Redesigning a minibinder for a phosphopantetheine-binding protein

The target is a phosphopantetheine-binding protein from Microbacterium.

Target sequence: MSIDQISTDSSHVATSIRDYMTSGMSSPSAQALTDDDNIFELGFVTSLFAMQLLDFVEEEFSVEIPDDEITLANFSSVARLTALVTRLRDDHAA

Starting binder sequence: SREERRVKIAGRFFKQFINLIADEDDDDDDDILEKIEKMKDEILEYYRKNYPSVYEKVKEILEEVLKEFKK

Modelled complex:
Amino acid sequence: MSIDQISTDSSHVATSIRDYMTSGMSSPSAQALTDDDNIFELGFVTSLFAMQLLDFVEEEFSVEIPDDEITLANFSSVARLTALVTRLRDDHAA
Amino acid sequence: SREERRVKIAGRFFKQFINLIADEDDDDDDDILEKIEKMKDEILEYYRKNYPSVYEKVKEILEEVLKEFKK
């Protein structure tokens, strides 16, 4: 019960982030991207995209990412950014 | 304030991308600087269009970061 609920919530976050990250890519690159691929190391996106990605995440998921967690490493992949957002939402759970 | 946060974040990401380019690029210094200058121009165009109230502060921070890199 709770595992399915957590998986569904994390799956929605991952899907939203994946869609945003791939929206800036050419179709072949978007189709080839895996959730573990580092979008900055692959050269598919620029530093401006990282700034836009931060704005997207904070608006879409109603979180404010702590300054010390705003890093290229945390924003580098669907999996990494999903884990960050999920953790932040869990920390705010009452 | 939100304006101060945007200025700080712009500088932080710019510095991190400079380090990424410099660490993983075998090109000579002129090619590296060209990539960094192009990146700076793209950021400044975005802030000029979307966040004009902080544009000048962002420009100053990016120029400071680049100056420190060139040391």

All structures and outcomes here are computed predictions, with no experimental confirmation.

Round 1 tries L20F, and this variant is predicted to keep about the same affinity. Leu20, on the binder's first helix, rests against target Phe40. The larger ring also reaches target Glu41, to no clear benefit. The starting design remains the parent, the best design so far, on which each round builds.

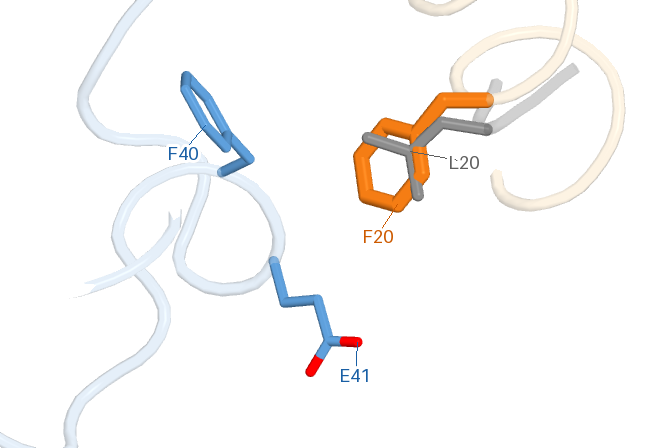
L20F beside target Phe40 and Glu41, with the old side chain gray, the new one orange and target residues blue. The close-ups each come from a single predicted structure, whose polar contacts are dashed; the text counts only contacts that most of the models share.

In round 2, modeling suggests that with I9V the binder roughly retains its affinity. Its first-helix Ile9 touches target Leu54 and Ile70, while the shorter valine reaches only Leu54. New contacts from binder Arg12 and Phe13 may compensate. The parent stays.

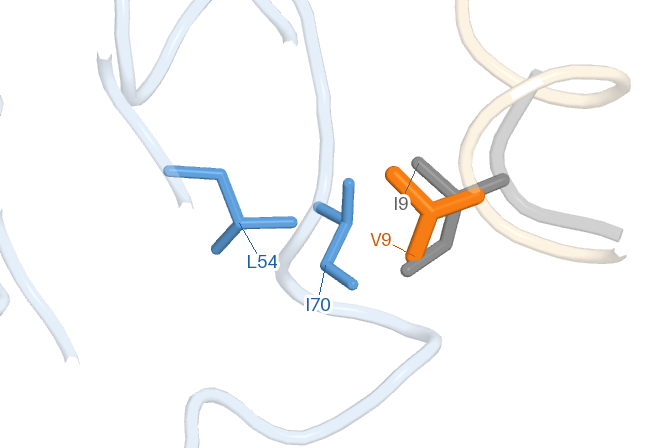
I9V with target Leu54 and Ile70.

Grafting R12Q, F17I and L20G onto the parent in round 3 loosens its predicted grip. Each first-helix replacement gives something up: Gln12 loses the hydrogen bond to the backbone of target Asp67, Ile17 misses target Thr46, and Gly20 has no side chain to meet target Phe40. Any of these could contribute.

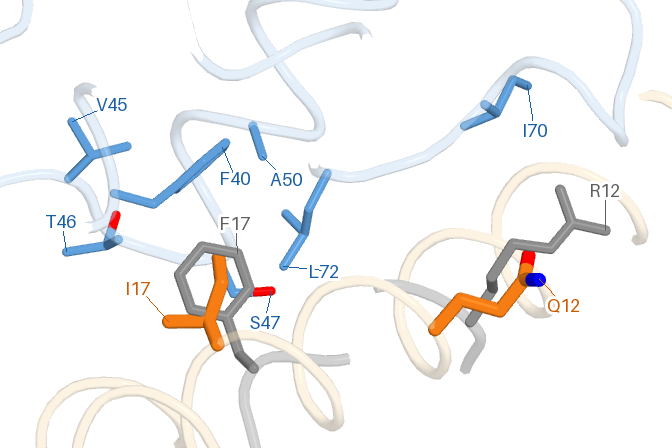
F17I and R12Q near target Phe40, Thr46, Ser47, Ile70 and Leu72.

In round 4, I9L, F13Y and M39E render the binder less sticky in the prediction. Binder Leu9 loses target Leu54, Tyr13 loses target Thr71 and Leu72, and the binder's unchanged Phe17 sheds most of its contacts. On the second helix, Glu39 adds hydrogen bonds to target Ser47 and Leu48, apparently too little to offset the lost packing.

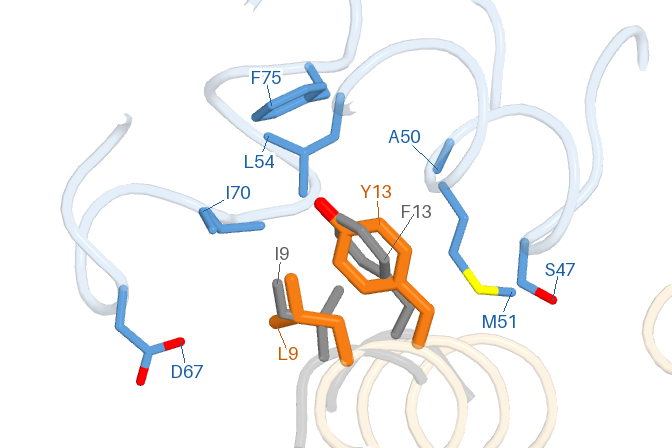
F13Y and I9L near target Ala50, Met51, Leu54 and Ile70.

As far as predicted binding goes, F13L in round 5 is about neutral. Binder Phe13 spans target Ala50, Met51, Ile70, Thr71 and Leu72. Leucine lets go of Thr71 and Leu72 but covers the rest of this greasy patch, which seems sufficient in this parent. Phenylalanine stays.

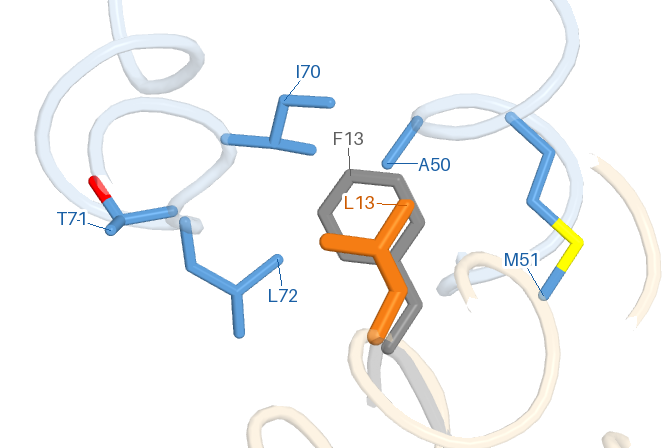
F13L with target Ala50, Met51, Ile70, Thr71 and Leu72.

Round 6 sets I9E, A10M and F17L against the parent, and predicted binding is weaker. In the parent, Ile9, Ala10 and Phe17 all touch hydrophobic target side chains, with Ala10 against target Met51. The variant cannot be placed reliably on the target, so its contacts offer no explanation.

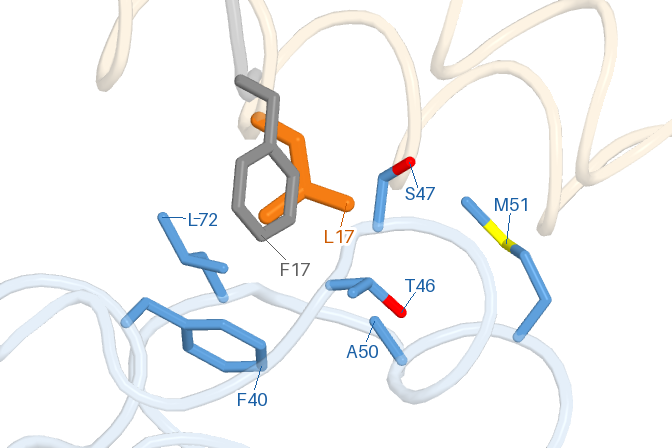
F17L near target Phe40, Thr46, Ser47 and Leu72.

The M39V variant of round 7 gains a great deal of predicted affinity. On the binder's second helix, Met39 lies against target Ser47, whereas valine meets target Thr46. Binder Arg12 gains a salt bridge to target Asp67 as binder Arg5 loses its own, and binder Glu42 hydrogen-bonds to Thr46. The compact side chain may let the helices settle more favorably. This becomes the parent.

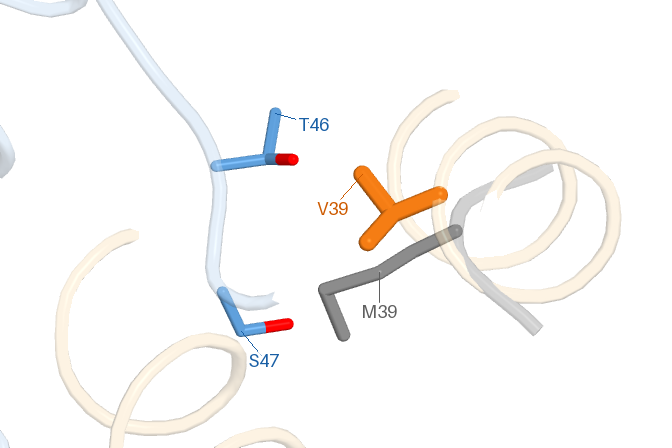
M39V with target Thr46 and Ser47.

In round 8, modeling suggests that with K8R, F17Y and D23K the binder gains affinity. Its Arg8 keeps the salt bridge to target Asp67, its Tyr17 stays against target Thr46 and Ser47, and its position 23 still makes no lasting contact. Binder Phe13 now reaches target Phe75, but no single replacement can take the credit. All three carry forward.

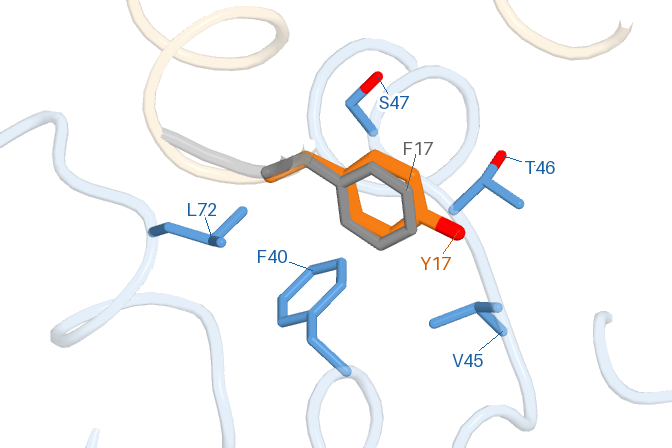
F17Y near target Phe40, Val45, Thr46, Ser47 and Leu72.

Adding L20A to the parent in round 9 greatly loosens its modeled grip. Binder Leu20 leans on target Phe40 and Glu41, and alanine holds neither. Since phenylalanine was tolerated earlier, this position seems to need bulk.

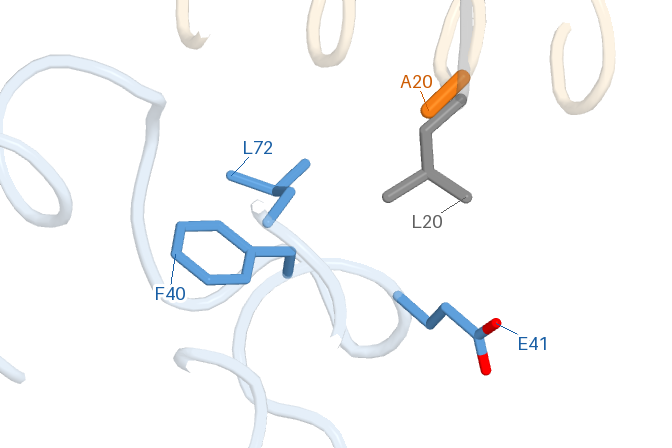
L20A with target Phe40, Glu41 and Leu72.

In round 10, F13M, Y17M and I43L are predicted to make the binder far less sticky. Binder Met13 retains only target Met51 and Ile70, Met17 loses target Thr46, and second-helix Leu43 only grazes target Leu48 and Met51. Flexible chains may cover these surfaces less well than rings, though the effects are not separated.

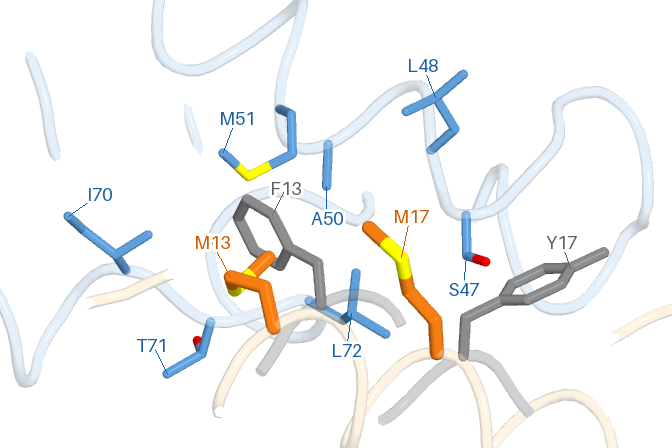
F13M and Y17M near target Ser47, Met51, Ile70 and Leu72.

For predicted binding, A10T in round 11 is roughly neutral. Threonine makes less contact with target Met51 than binder Ala10 does, and the second helix loses some packing. Binder Ile9 picks up Met51, perhaps compensating. The parent is unchanged.

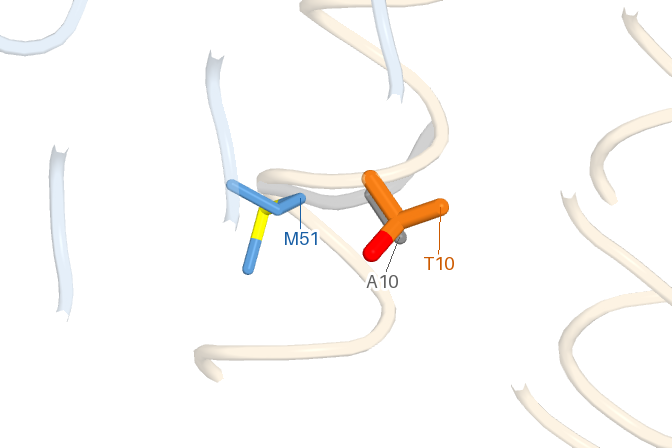
A10T with target Met51.

Round 12 compares E24N with the parent, and computed binding is about equivalent. Binder Glu24, on the first helix, sits near the similarly negative target Glu41. Asparagine removes that pairing and hardly meets Glu41, suggesting the repulsion costs little. Glu24 stays.

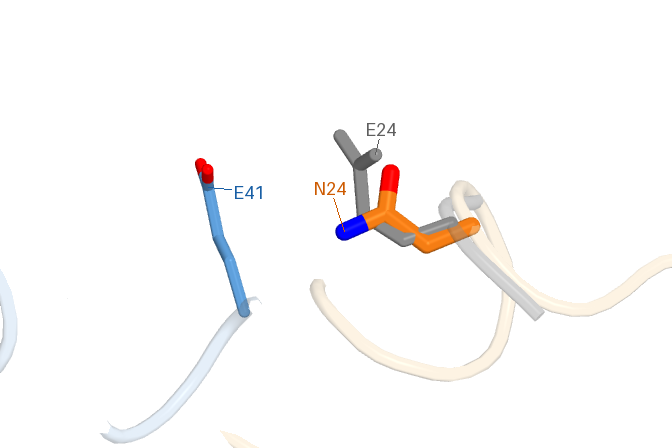
E24N with target Glu41.

Round 13 tries F13L on the current parent, and the variant loses predicted affinity. Leucine misses target Leu72 and Phe75, and the salt bridge to target Asp67 passes from binder Arg12 to Arg5. The same replacement was neutral in round 5, so the ring may matter more now that it reaches Phe75.

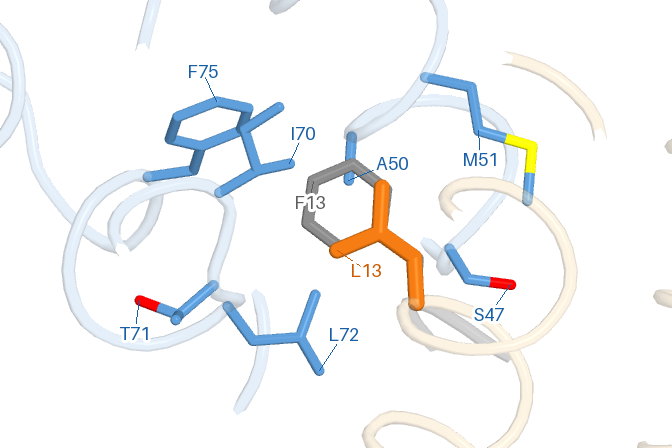
F13L near target Ala50, Met51, Ile70, Leu72 and Phe75.

In round 14, modeling suggests that with Q16E the binder retains about the same affinity. Both side chains at this first-helix position lie against target Leu72 and hydrogen-bond to its backbone, so shape may count for more than charge. Gln16 stays in the parent.

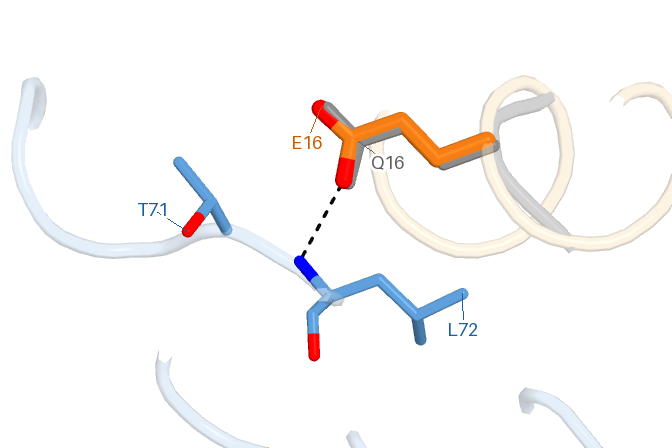
Q16E with target Thr71 and Leu72.

Grafting I9E, R12S and Y47F onto the parent in round 15 sharply loosens its predicted grip. Binder Glu9 puts a charge against hydrophobic target Leu54 and Ile70, close to negative Asp67. Binder Ser12 loses arginine's salt bridge and backbone hydrogen bonds, while binder Phe47 still touches target Met51. The first two look the likelier causes, though neither is isolated.

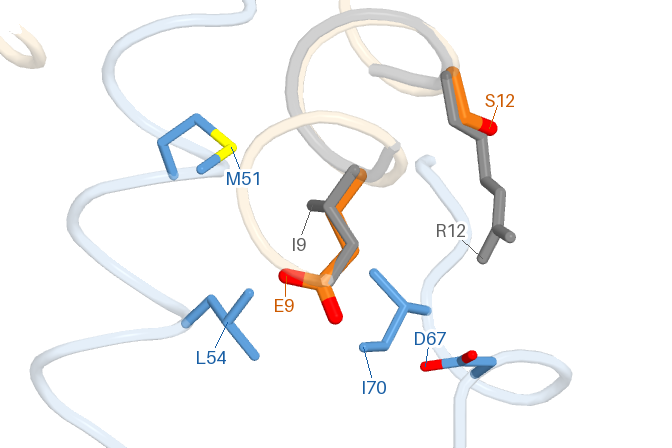
I9E and R12S with target Met51, Leu54, Asp67 and Ile70.

In round 16, Y17S leaves the modeled binder much less sticky. Serine hydrogen-bonds to target Ser47 but gives up the ring's packing across Thr46 and Ser47. Binder Ala10, Arg12 and Phe13 also lose contacts, suggesting that the ring helps seat the whole first helix.

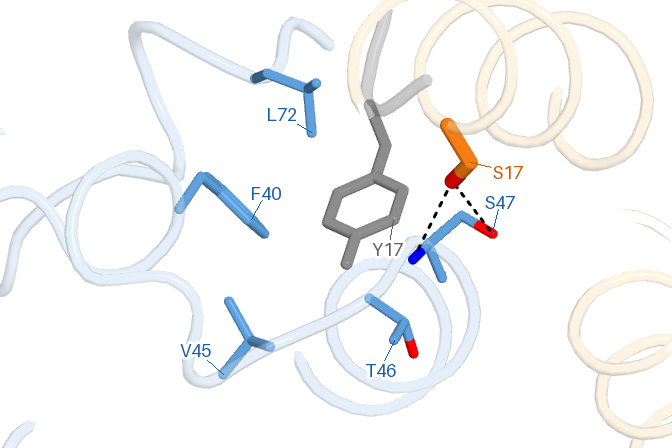
Y17S near target Phe40, Val45, Thr46, Ser47 and Leu72.

As far as predicted binding goes, R8Y, R12K and I43D in round 17 are highly detrimental. Binder positions 8 and 12 both lose their salt bridges to target Asp67, although lysine keeps the backbone hydrogen bonds. Binder Asp43 trades packing against target Leu48 and Met51 for a hydrogen bond to Ser47, probably a poor exchange beside such a greasy surface.

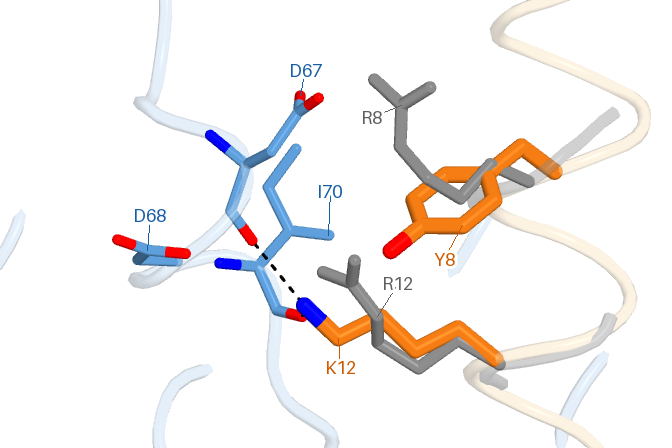
R12K and R8Y with target Asp67, Asp68 and Ile70.

Round 18 sets I43T against the parent, and predicted binding is stronger. Binder Thr43 touches target Leu48 and Met51 just as isoleucine does, so the contacts do not explain the gain. Its smaller, similarly branched shape may simply fit better. This becomes the parent.

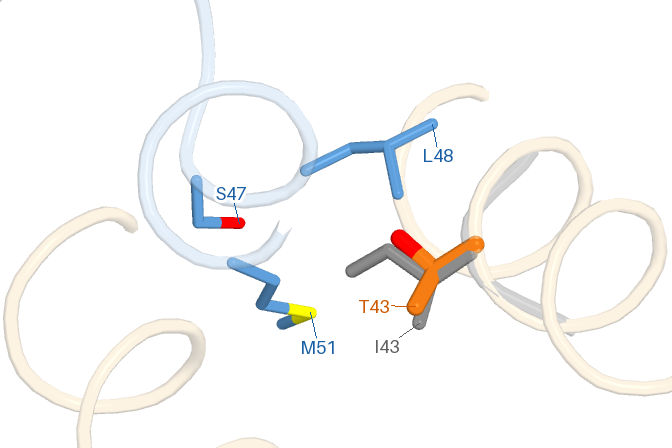
I43T with target Ser47, Leu48 and Met51.

The R5A, Q16Y and E42D variant of round 19 loses a great deal of predicted affinity. Binder Ala5 lacks arginine's salt bridge to target Glu58 and hydrogen bond to the Ile65 backbone. Binder Tyr16 loses the hydrogen bond to target Leu72, while position 42 only brushes the target either way. Binder Arg2 and Arg6 take up Glu58, apparently without making good the losses.

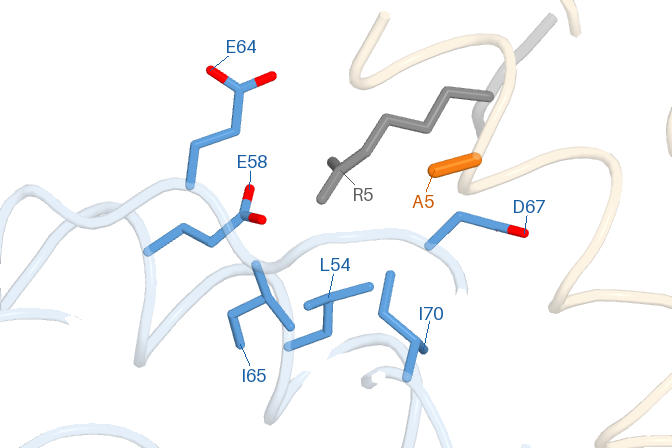
R5A near target Glu58, Glu64, Ile65 and Asp67.

The best design overall comes from round 18. It carries K8R, F17Y, D23K, M39V and I43T, has a confidently modeled interface, and is predicted to bind far better than the start.

Final binder sequence: SREERRVRIAGRFFKQYINLIAKEDDDDDDDILEKIEKVKDETLEYYRKNYPSVYEKVKEILEEVLKEFKK

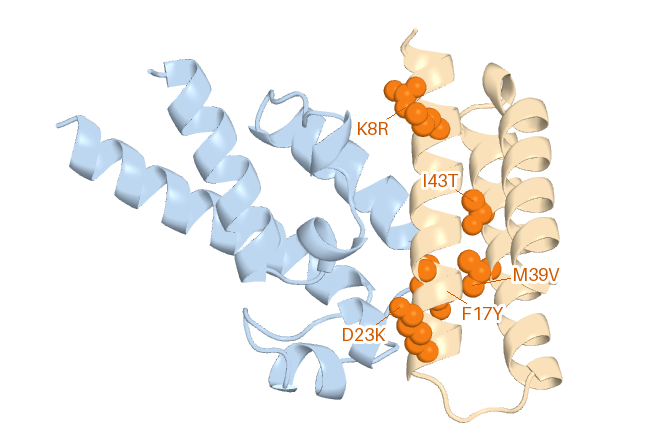
The final complex, with the target pale blue, the binder pale orange and side chains that differ from the start as orange spheres.

The predictions favor a binder whose first helix covers the target's hydrophobic surface. That means a nonpolar residue at 9 for target Leu54 and Ile70, phenylalanine at 13 reaching from target Met51 to Phe75, an aromatic ring at 17 over target Thr46 and Ser47, and a bulky hydrophobic residue at 20 for target Phe40. Around this core, the favored design pairs Arg5 with target Glu58, Arg6 with target Asp55, and Arg8 and Arg12 with target Asp67, while its Gln16 hydrogen-bonds to the target's Leu72 backbone. None of these arginines is tested alone.

On the binder's second helix, the predictions prefer compact, branched side chains: valine at 39 against target Thr46, and threonine at 43 against target Leu48 and Met51. They disfavor small residues at binder positions 17 and 20, and leucine at 13 once the ring there reaches target Phe75. Acidic residues at binder positions 9, 39 and 43 also look worth avoiding, though they appear only alongside other replacements.